# Side chains at the interface of a minibinder and AP complex subunit sigma

The target, AP complex subunit sigma from Streptophytina: MIKAVIVMNTQGRPRLTKFYDFQHPDKQQELIRTLYSVLCNRPENVSNFVNVDSIFGPDSQLVYKHYATLYFVFVYDSAENELAMLDLIQVFVETLDKCFKNVCELDIVFNYGKLHTIVDEIIFGGQVLETNSAEVIRAVEAISKLEASSTTNRFVPKSVSSWRR

The starting design, a minibinder of 66 residues: SREARRRALAREIARLVREGAQQHDRFNAEARENGGVTDAQQREHNAVQREYAQRIDALKRELAAV

Predicted starting complex, target first:
Amino acid sequence: MIKAVIVMNTQGRPRLTKFYDFQHPDKQQELIRTLYSVLCNRPENVSNFVNVDSIFGPDSQLVYKHYATLYFVFVYDSAENELAMLDLIQVFVETLDKCFKNVCELDIVFNYGKLHTIVDEIIFGGQVLETNSAEVIRAVEAISKLEASSTTNRFVPKSVSSWRR
Amino acid sequence: SREARRRALAREIARLVREGAQQHDRFNAEARENGGVTDAQQREHNAVQREYAQRIDALKRELAAV
């Protein structure tokens, strides 16, 4: 299974953290600090795969991609194929880049809810659901329409009686 | 109609994704409040989440067949 999805900037500040196994928030901050210290020191010409047993416990592997000002990180166990995880991270980045038209850190910060929706269309409960960027975008757009309809239904004019319909 | 059926399936998929995400958030909130979870509690939660993923995948296959 996938154990975690992490997006952080080049200073090690998290922009998205999703732990499919529970981690206490203080422990999450410690894990992110330790991951950053490992990733920020890696040359660009080395493998994007890292064994992280010493950080995440037994049977823990990491794949990352540095794109723009962000590190994209998946932590997973041996049930997952390494090449499939590398492809999945590219699907994630490609999907974000298509959704935000040349994605940057500010897009992530201002659209945290949409970012979570995109992640949940690709990975759900630590399981891979979708590996096609176009299908993820269609699903996210469909959810956005339903959420907009729900949000519109929750909008209340100053006239309270219109709420009761 | 085919398009109405597609919209109904897409709506049901979105509902399950939202419910499963809310269940996950409730599990994590309770775990924080209690100072953690046992291995058995984590396995049970992972099984619930896997069931959501399986139901969503089945509906996605049905949607693709329409």

The site had two main parts. One was a target loop around F19, Y20, D21 and F22, with M1 and P25 nearby. The binder's N28, A31 and R32 on helix 1, V37 in the connecting loop and Q42 on helix 2 all met the target's F22. The other part ran from the target's E121 to Q127, included F124, and faced the binder's helix 2.

Every structure and every change in binding described here came from a model's prediction and assessment of the complex, and none was measured. Each design was made from, and compared with, the current lead, which at first was the starting design.

## Around the target's F22 and F124

With V37Y, the binder was predicted to bind more weakly than the starting design. Valine had rested against the target's F22 from the loop between the helices. The tyrosine variant could not be placed reliably on the target, so its contacts were unknown, but the larger side chain may have lacked room.

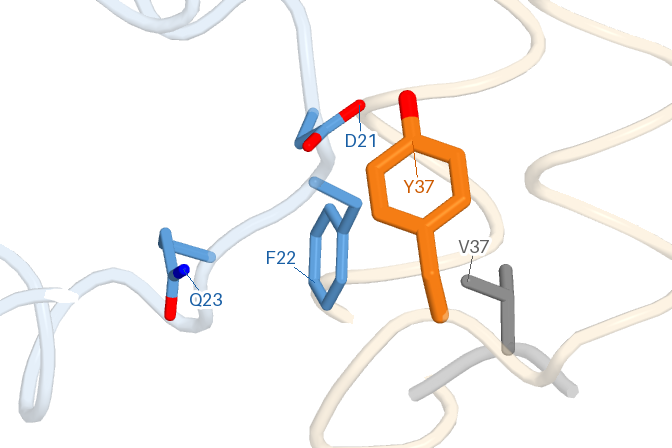
V37Y, overlaid on the earlier pose near the target's D21, F22 and Q23, with the old side chain in gray, the new one in orange and target residues in blue. In every panel, a dashed line is a polar contact in that particular model; only those that persist from model to model count as bonds in the text.

Combining A14I, N28S and A31L also gave weaker predicted binding. On helix 1, A14 had only grazed the target's L146, while N28 and A31 had lain against its F22. Both alanines gained bulk and the asparagine was shortened, but without a dependable model of the complex, none could be singled out.

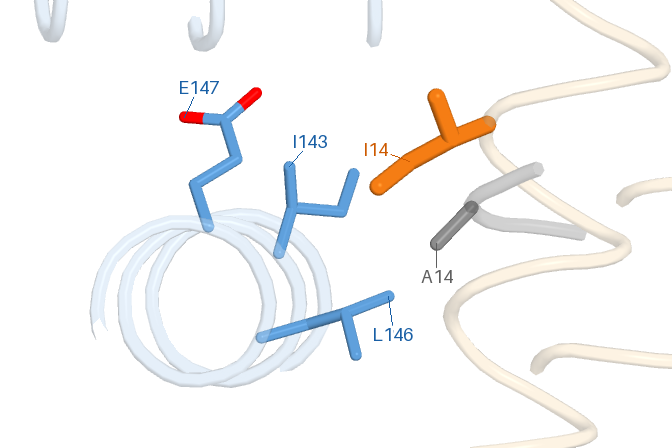
A14I beside the target's I143, L146 and E147.

The G20A design was predicted to bind more weakly. G20, on helix 1, had been in marginal contact with the target's F124, and the variant's position was uncertain. Alanine usually stabilizes a helix better than glycine does, so the result suggested that even a methyl group was unwelcome here.

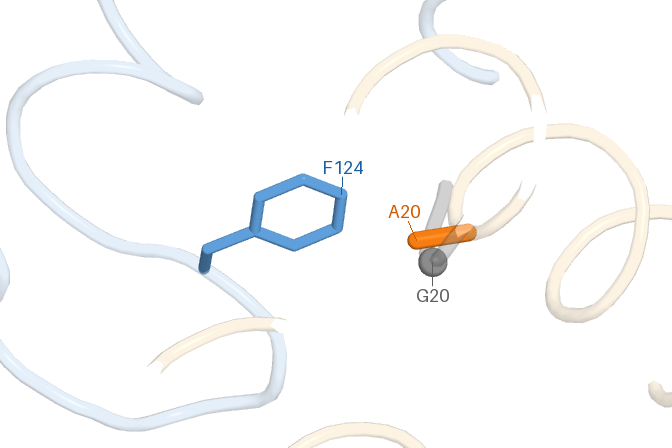
G20A next to the target's F124.

Weaker binding was also predicted for G36W. This loop glycine had just brushed the target's F22, and no trustworthy arrangement emerged for tryptophan. Glycine can adopt backbone angles that other residues resist, so the replacement may have strained the turn between the helices.

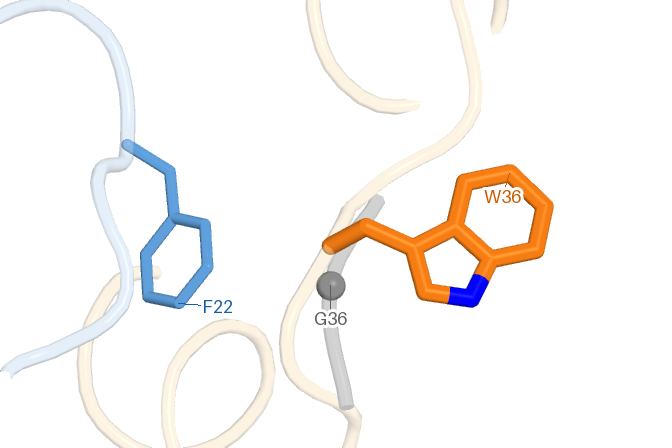
G36W, overlaid on the earlier pose, with the target's F22.

A design carrying R32E, A40E and Q42R was expected to bind more weakly. R32 had leaned on the target's F22 and P25, whereas A40 had no consistent partner. Q42 had touched the target's D21 and hydrogen-bonded to the backbone of its F22. All three replacements altered charge, and the unresolved complex left their separate effects unknown.

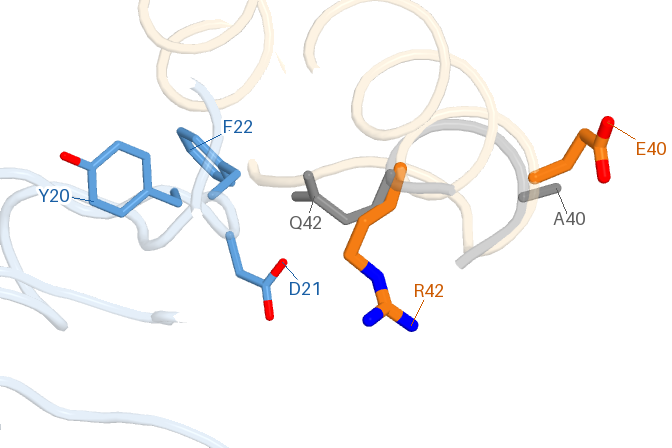
Q42R and A40E, overlaid on the earlier pose, near the target's Y20, D21 and F22.

V37F was predicted to weaken binding. Whether phenylalanine kept valine's contact with the target's F22 could not be determined. Since tyrosine had fared similarly, the likelier difficulty was the size or shape of the ring, and not tyrosine's hydroxyl group.

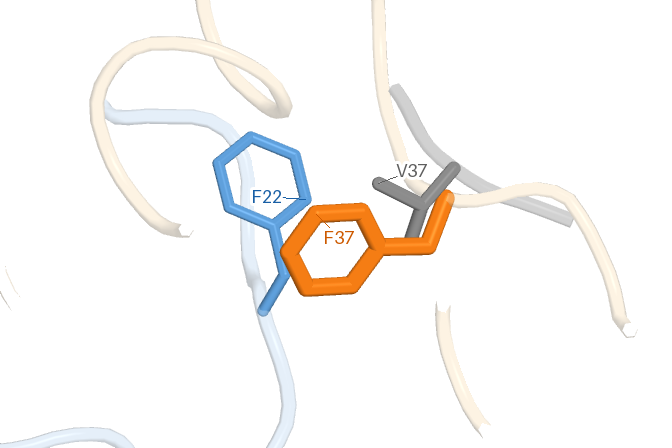
V37F, overlaid on the earlier pose, beside the target's F22.

## Along the faces of the two helices

The replacement I56F gave a design predicted to bind more weakly. From helix 2, isoleucine had made a hydrophobic contact with the target's F124. Phenylalanine is hydrophobic too, but its rigid ring may have fitted that space less well, though the modelled complex was too uncertain to show this.

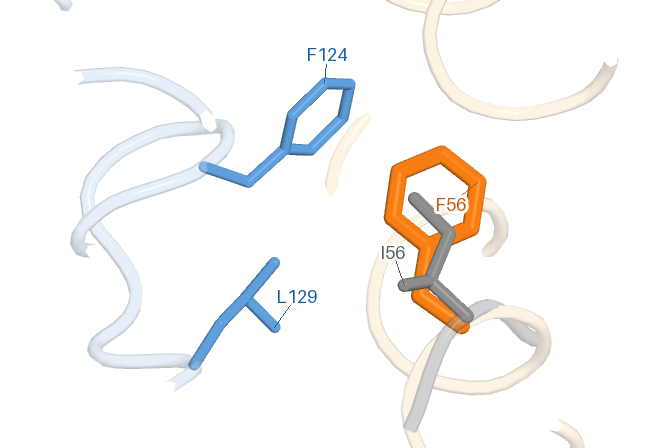
I56F, overlaid on the earlier pose, with the target's F124 and L129.

For A31V, the prediction was again weaker binding. Alanine's methyl group had sat against the target's F22, and valine's contacts could not be established. A side chain that branches so near the backbone might have crowded the ring or made helix 1 less stable.

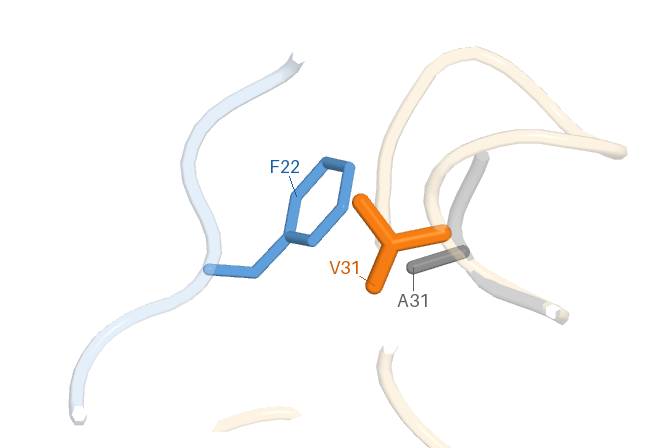
A31V, overlaid on the earlier pose, next to the target's F22.

Together, N28V, I56M and K60H were predicted to make binding weaker. N28 had met the target's F22, I56 had met its F124, and K60 had formed a salt bridge with its E121. Histidine is shorter than lysine and mostly uncharged, so losing that bridge was one plausible cost. The design had no reliable placement, however, and any of its replacements could have contributed.

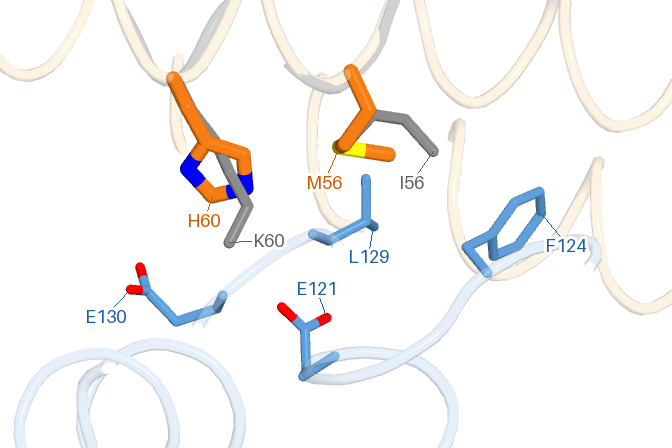
K60H and I56M, overlaid on the earlier pose, among the target's E121, F124, L129 and E130.

With Q49L, the binder was expected to hold the target more weakly. The helix 2 glutamine had lain over the target's G125, and where leucine would sit remained unclear. Glycine leaves its polar backbone accessible, which may have made that spot a better match for an amide than for a hydrocarbon.

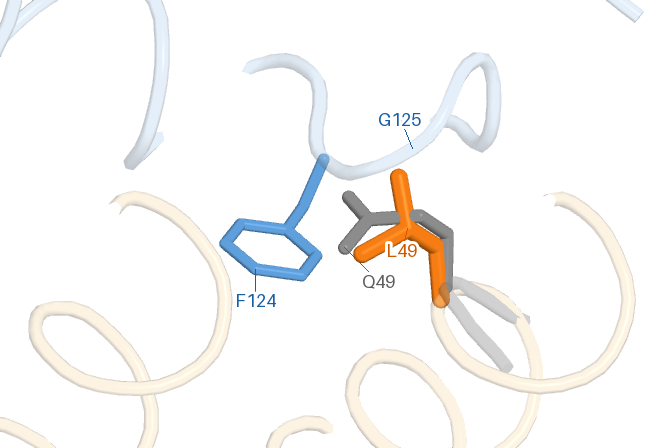
Q49L, overlaid on the earlier pose, by the target's F124 and G125.

## Helix 1 and the target's F19 to P25 stretch

The binder replacement H24I was predicted to weaken binding, leaving the starting design as the current lead. Histidine had hydrogen-bonded to the backbone of the target's F19 and rested against its Y20. The new contacts were uncertain, but isoleucine has neither a flat ring nor a side-chain hydrogen-bonding group, and either loss could have mattered.

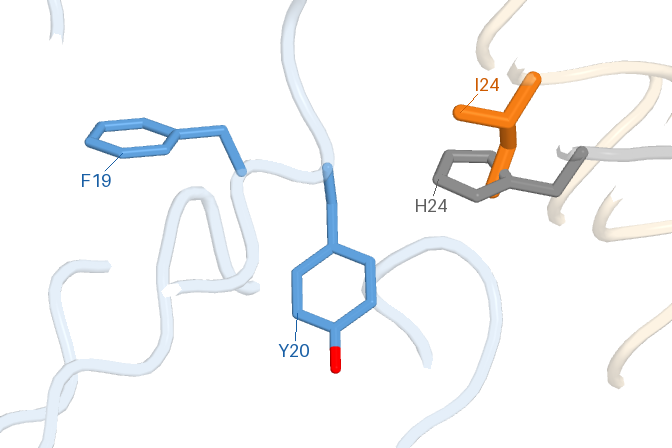
The binder's H24I near the target's F19 and Y20.

The R32L design was predicted to bind far more tightly and became the current lead. Arginine had contacted the target's F22 and P25. Leucine kept both contacts and also reached the target's own H24, while the binder shifted its position. A compact nonpolar side chain probably suited this cluster of rings better than a long, charged one, although the shift meant that the benefit need not have been purely local.

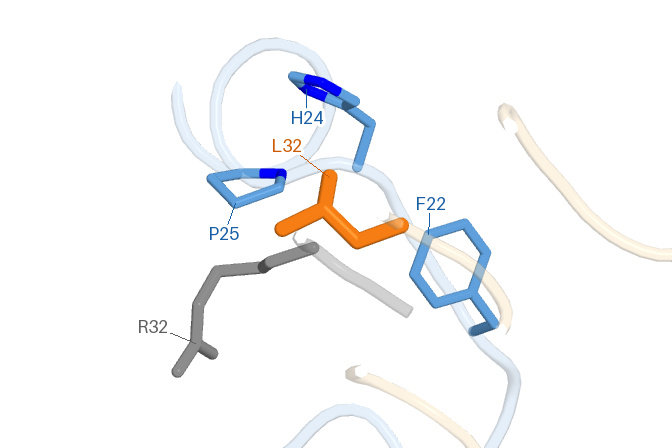
R32L with the target's F22, H24 and P25.

Introducing N28W, L32Y and I56F gave far weaker predicted binding than the current lead. N28 had touched the target's F22, L32 its F22, H24 and P25, and I56 its F124. With large aromatic rings at all three positions, the binder could no longer be placed with confidence. Crowding was a reasonable guess, and I56F had already been unfavorable alone, but the loss could not be apportioned.

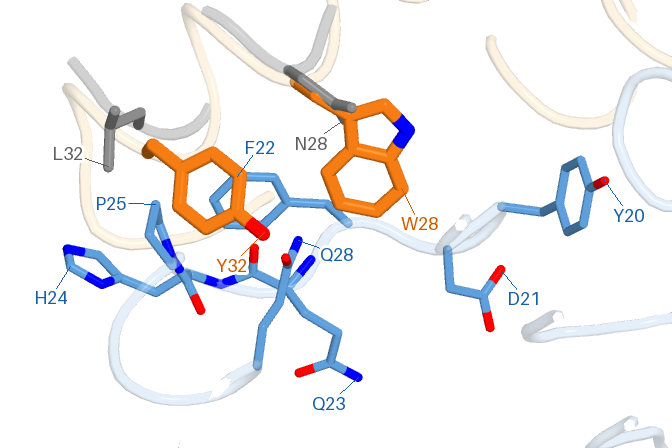
L32Y and N28W, overlaid on the earlier pose, along the target's Y20 to P25 and Q28.

## The aromatic patches and their polar borders

G20S was predicted to bind more weakly than the current lead. Serine made fuller contact with the target's F124 than glycine had, but elsewhere the binder's H24 lost its contact with the target's Y20. Taken with G20A, this suggested that a side chain here disturbed the seating of helix 1. An added contact did not guarantee a better interface.

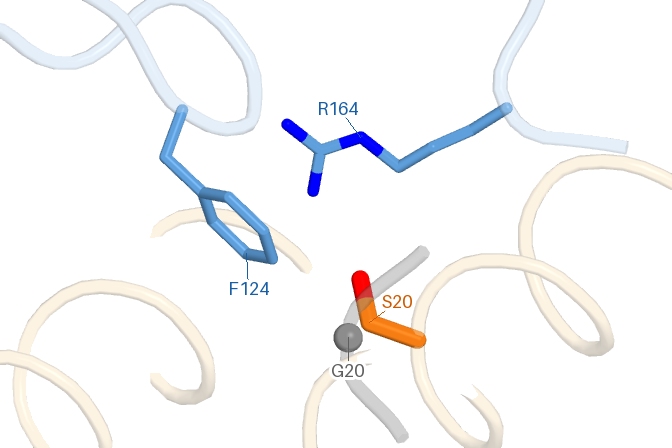
G20S near the target's F124 and R164.

Far weaker binding was predicted for the combination of A31V, N46L and I56R. A31 had adjoined the target's F22 and I56 its F124, while N46 had touched its M1 and hydrogen-bonded to its D21. Leucine's side chain could not supply that bond, arginine brought charge to a hydrophobic position, and A31V had been unfavorable alone. No dependable structure was available to distinguish these explanations.

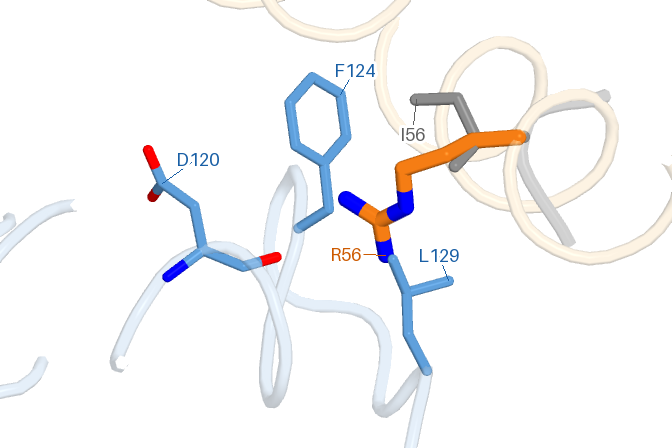
I56R, overlaid on the earlier pose, with the target's D120, F124 and L129.

The Q42H design was expected to bind far more weakly. Glutamine had reached from helix 2 to lie against the target's D21 and hydrogen-bond to the backbone of its F22. Histidine can form hydrogen bonds too, but with a different reach and geometry. Although its contacts were unresolved, so large a loss from one replacement suggested that glutamine's flexible amide fitted this loop particularly well.

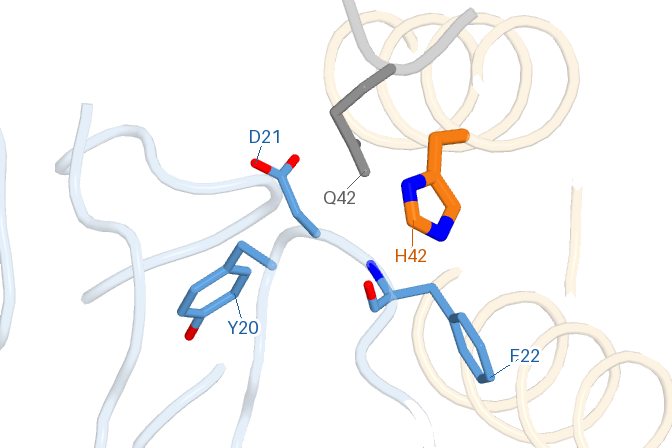
Q42H beside the target's Y20, D21 and F22.

With A21K, A31G and D57K, the binder was predicted to bind more tightly, and all three joined R32L in the current lead. On helix 1, A21 had only skimmed the target's F124, whereas lysine lay against both F124 and D120 and formed a salt bridge with the latter. G31 retained just a slight contact with the target's F22. On helix 2, D57 had grazed the target's L129, and K57 grazed its V128 and L129.

Elsewhere, the binder's F27 gained contact with the target's F22 as L32 lost it, and Q42 added a hydrogen bond to the target's D21. K21 offered an appealing explanation, with a hydrocarbon stem for the aromatic ring and a positive tip for the neighboring acid, but no design tested it alone.

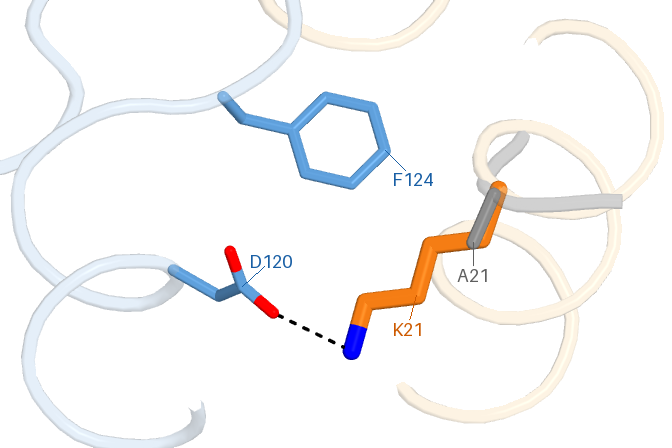
A21K with the target's D120 and F124.

The set V17E, N28Y and Q42V led to far weaker predicted binding. On helix 1, glutamate kept V17's contact with the target's F124 but brought a negative charge close to its E121. Valine lost the contacts Q42 had made with the target's D21 and F22, including the hydrogen bonds.

N28 had only a faint contact with the target's F22 in the current lead. Tyrosine settled against the target's F22 and Q23 and hydrogen-bonded to its Q28 and the backbone of its D21 and Q23, while L32 regained contact with the target's F22. Charge repulsion and the loss of Q42 may have outweighed these additions, leaving the value of Y28 itself unknown.

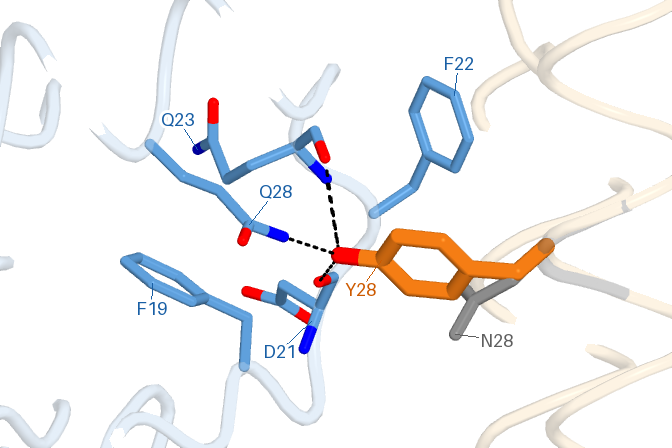
N28Y among the target's F19, D21, F22, Q23 and Q28.

A design with H24F, G31A and H45N was predicted to bind about as tightly as the current lead and was not carried forward. Phenylalanine stayed against the target's Y20 but gave up histidine's hydrogen bond to the backbone of its F19. The binder's A31 and L32 regained contact with the target's F22 as F27 lost it. On helix 2, H45 had lightly touched the target's Y20, and asparagine had no lasting partner. Set beside H24I, this suggested that a ring at binder position 24 mattered more than the hydrogen bond, though the replacements could have offset one another.

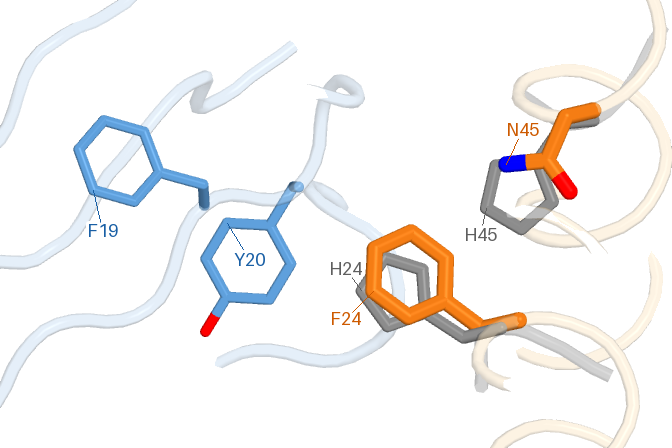
H24F and H45N near the target's F19 and Y20.

## The interface as a whole

The best design carried A21K, A31G, R32L and D57K. It was predicted to bind far more tightly than the starting design, and its interface was modelled with confidence.

Its sequence: SREARRRALAREIARLVREGKQQHDRFNAEGLENGGVTDAQQREHNAVQREYAQRIKALKRELAAV

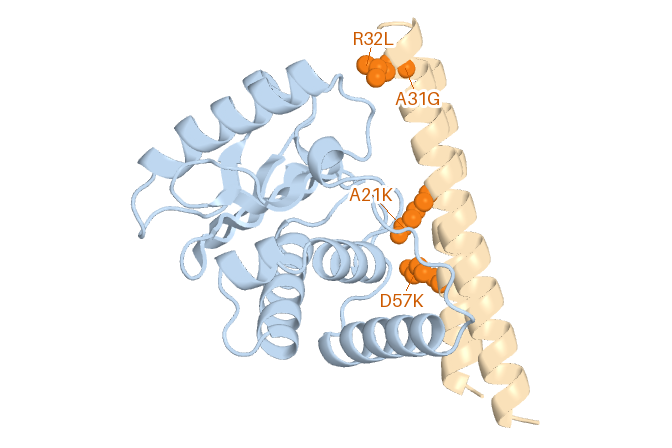
The whole final complex, with the target in pale blue, the binder in pale orange and the side chains that differ from the start as orange spheres.

Along the target's F19 to P25 stretch, the predictions favored closely fitted nonpolar contacts supported by hydrogen bonds. The clearest preferences were for leucine at binder position 32, against the target's H24 and P25, and glutamine at 42, bonded to its D21 and the backbone of its F22. They also favored valine at 37, alanine or glycine at 31 and, more tentatively, a flat ring at 24. The binder's F27 and N46 completed this side, meeting the target's F22 and M1 respectively.

Around the target's F124, the favored design had aliphatic side chains at binder positions 17 and 56 and glycine at 20. Its K21 and K60 paired with the target's D120 and E121, though neither lysine was tested alone. Its Q49 covered the target's G125, while R50 and A53 met the target's Q127.

The predictions argued against aromatic rings at binder positions 37 and 56, added bulk at 20, anything larger than alanine at 31, isoleucine at 24, leucine at 49 and the replacement of Q42. Less directly, they also argued against placing a negative charge beside the target's E121.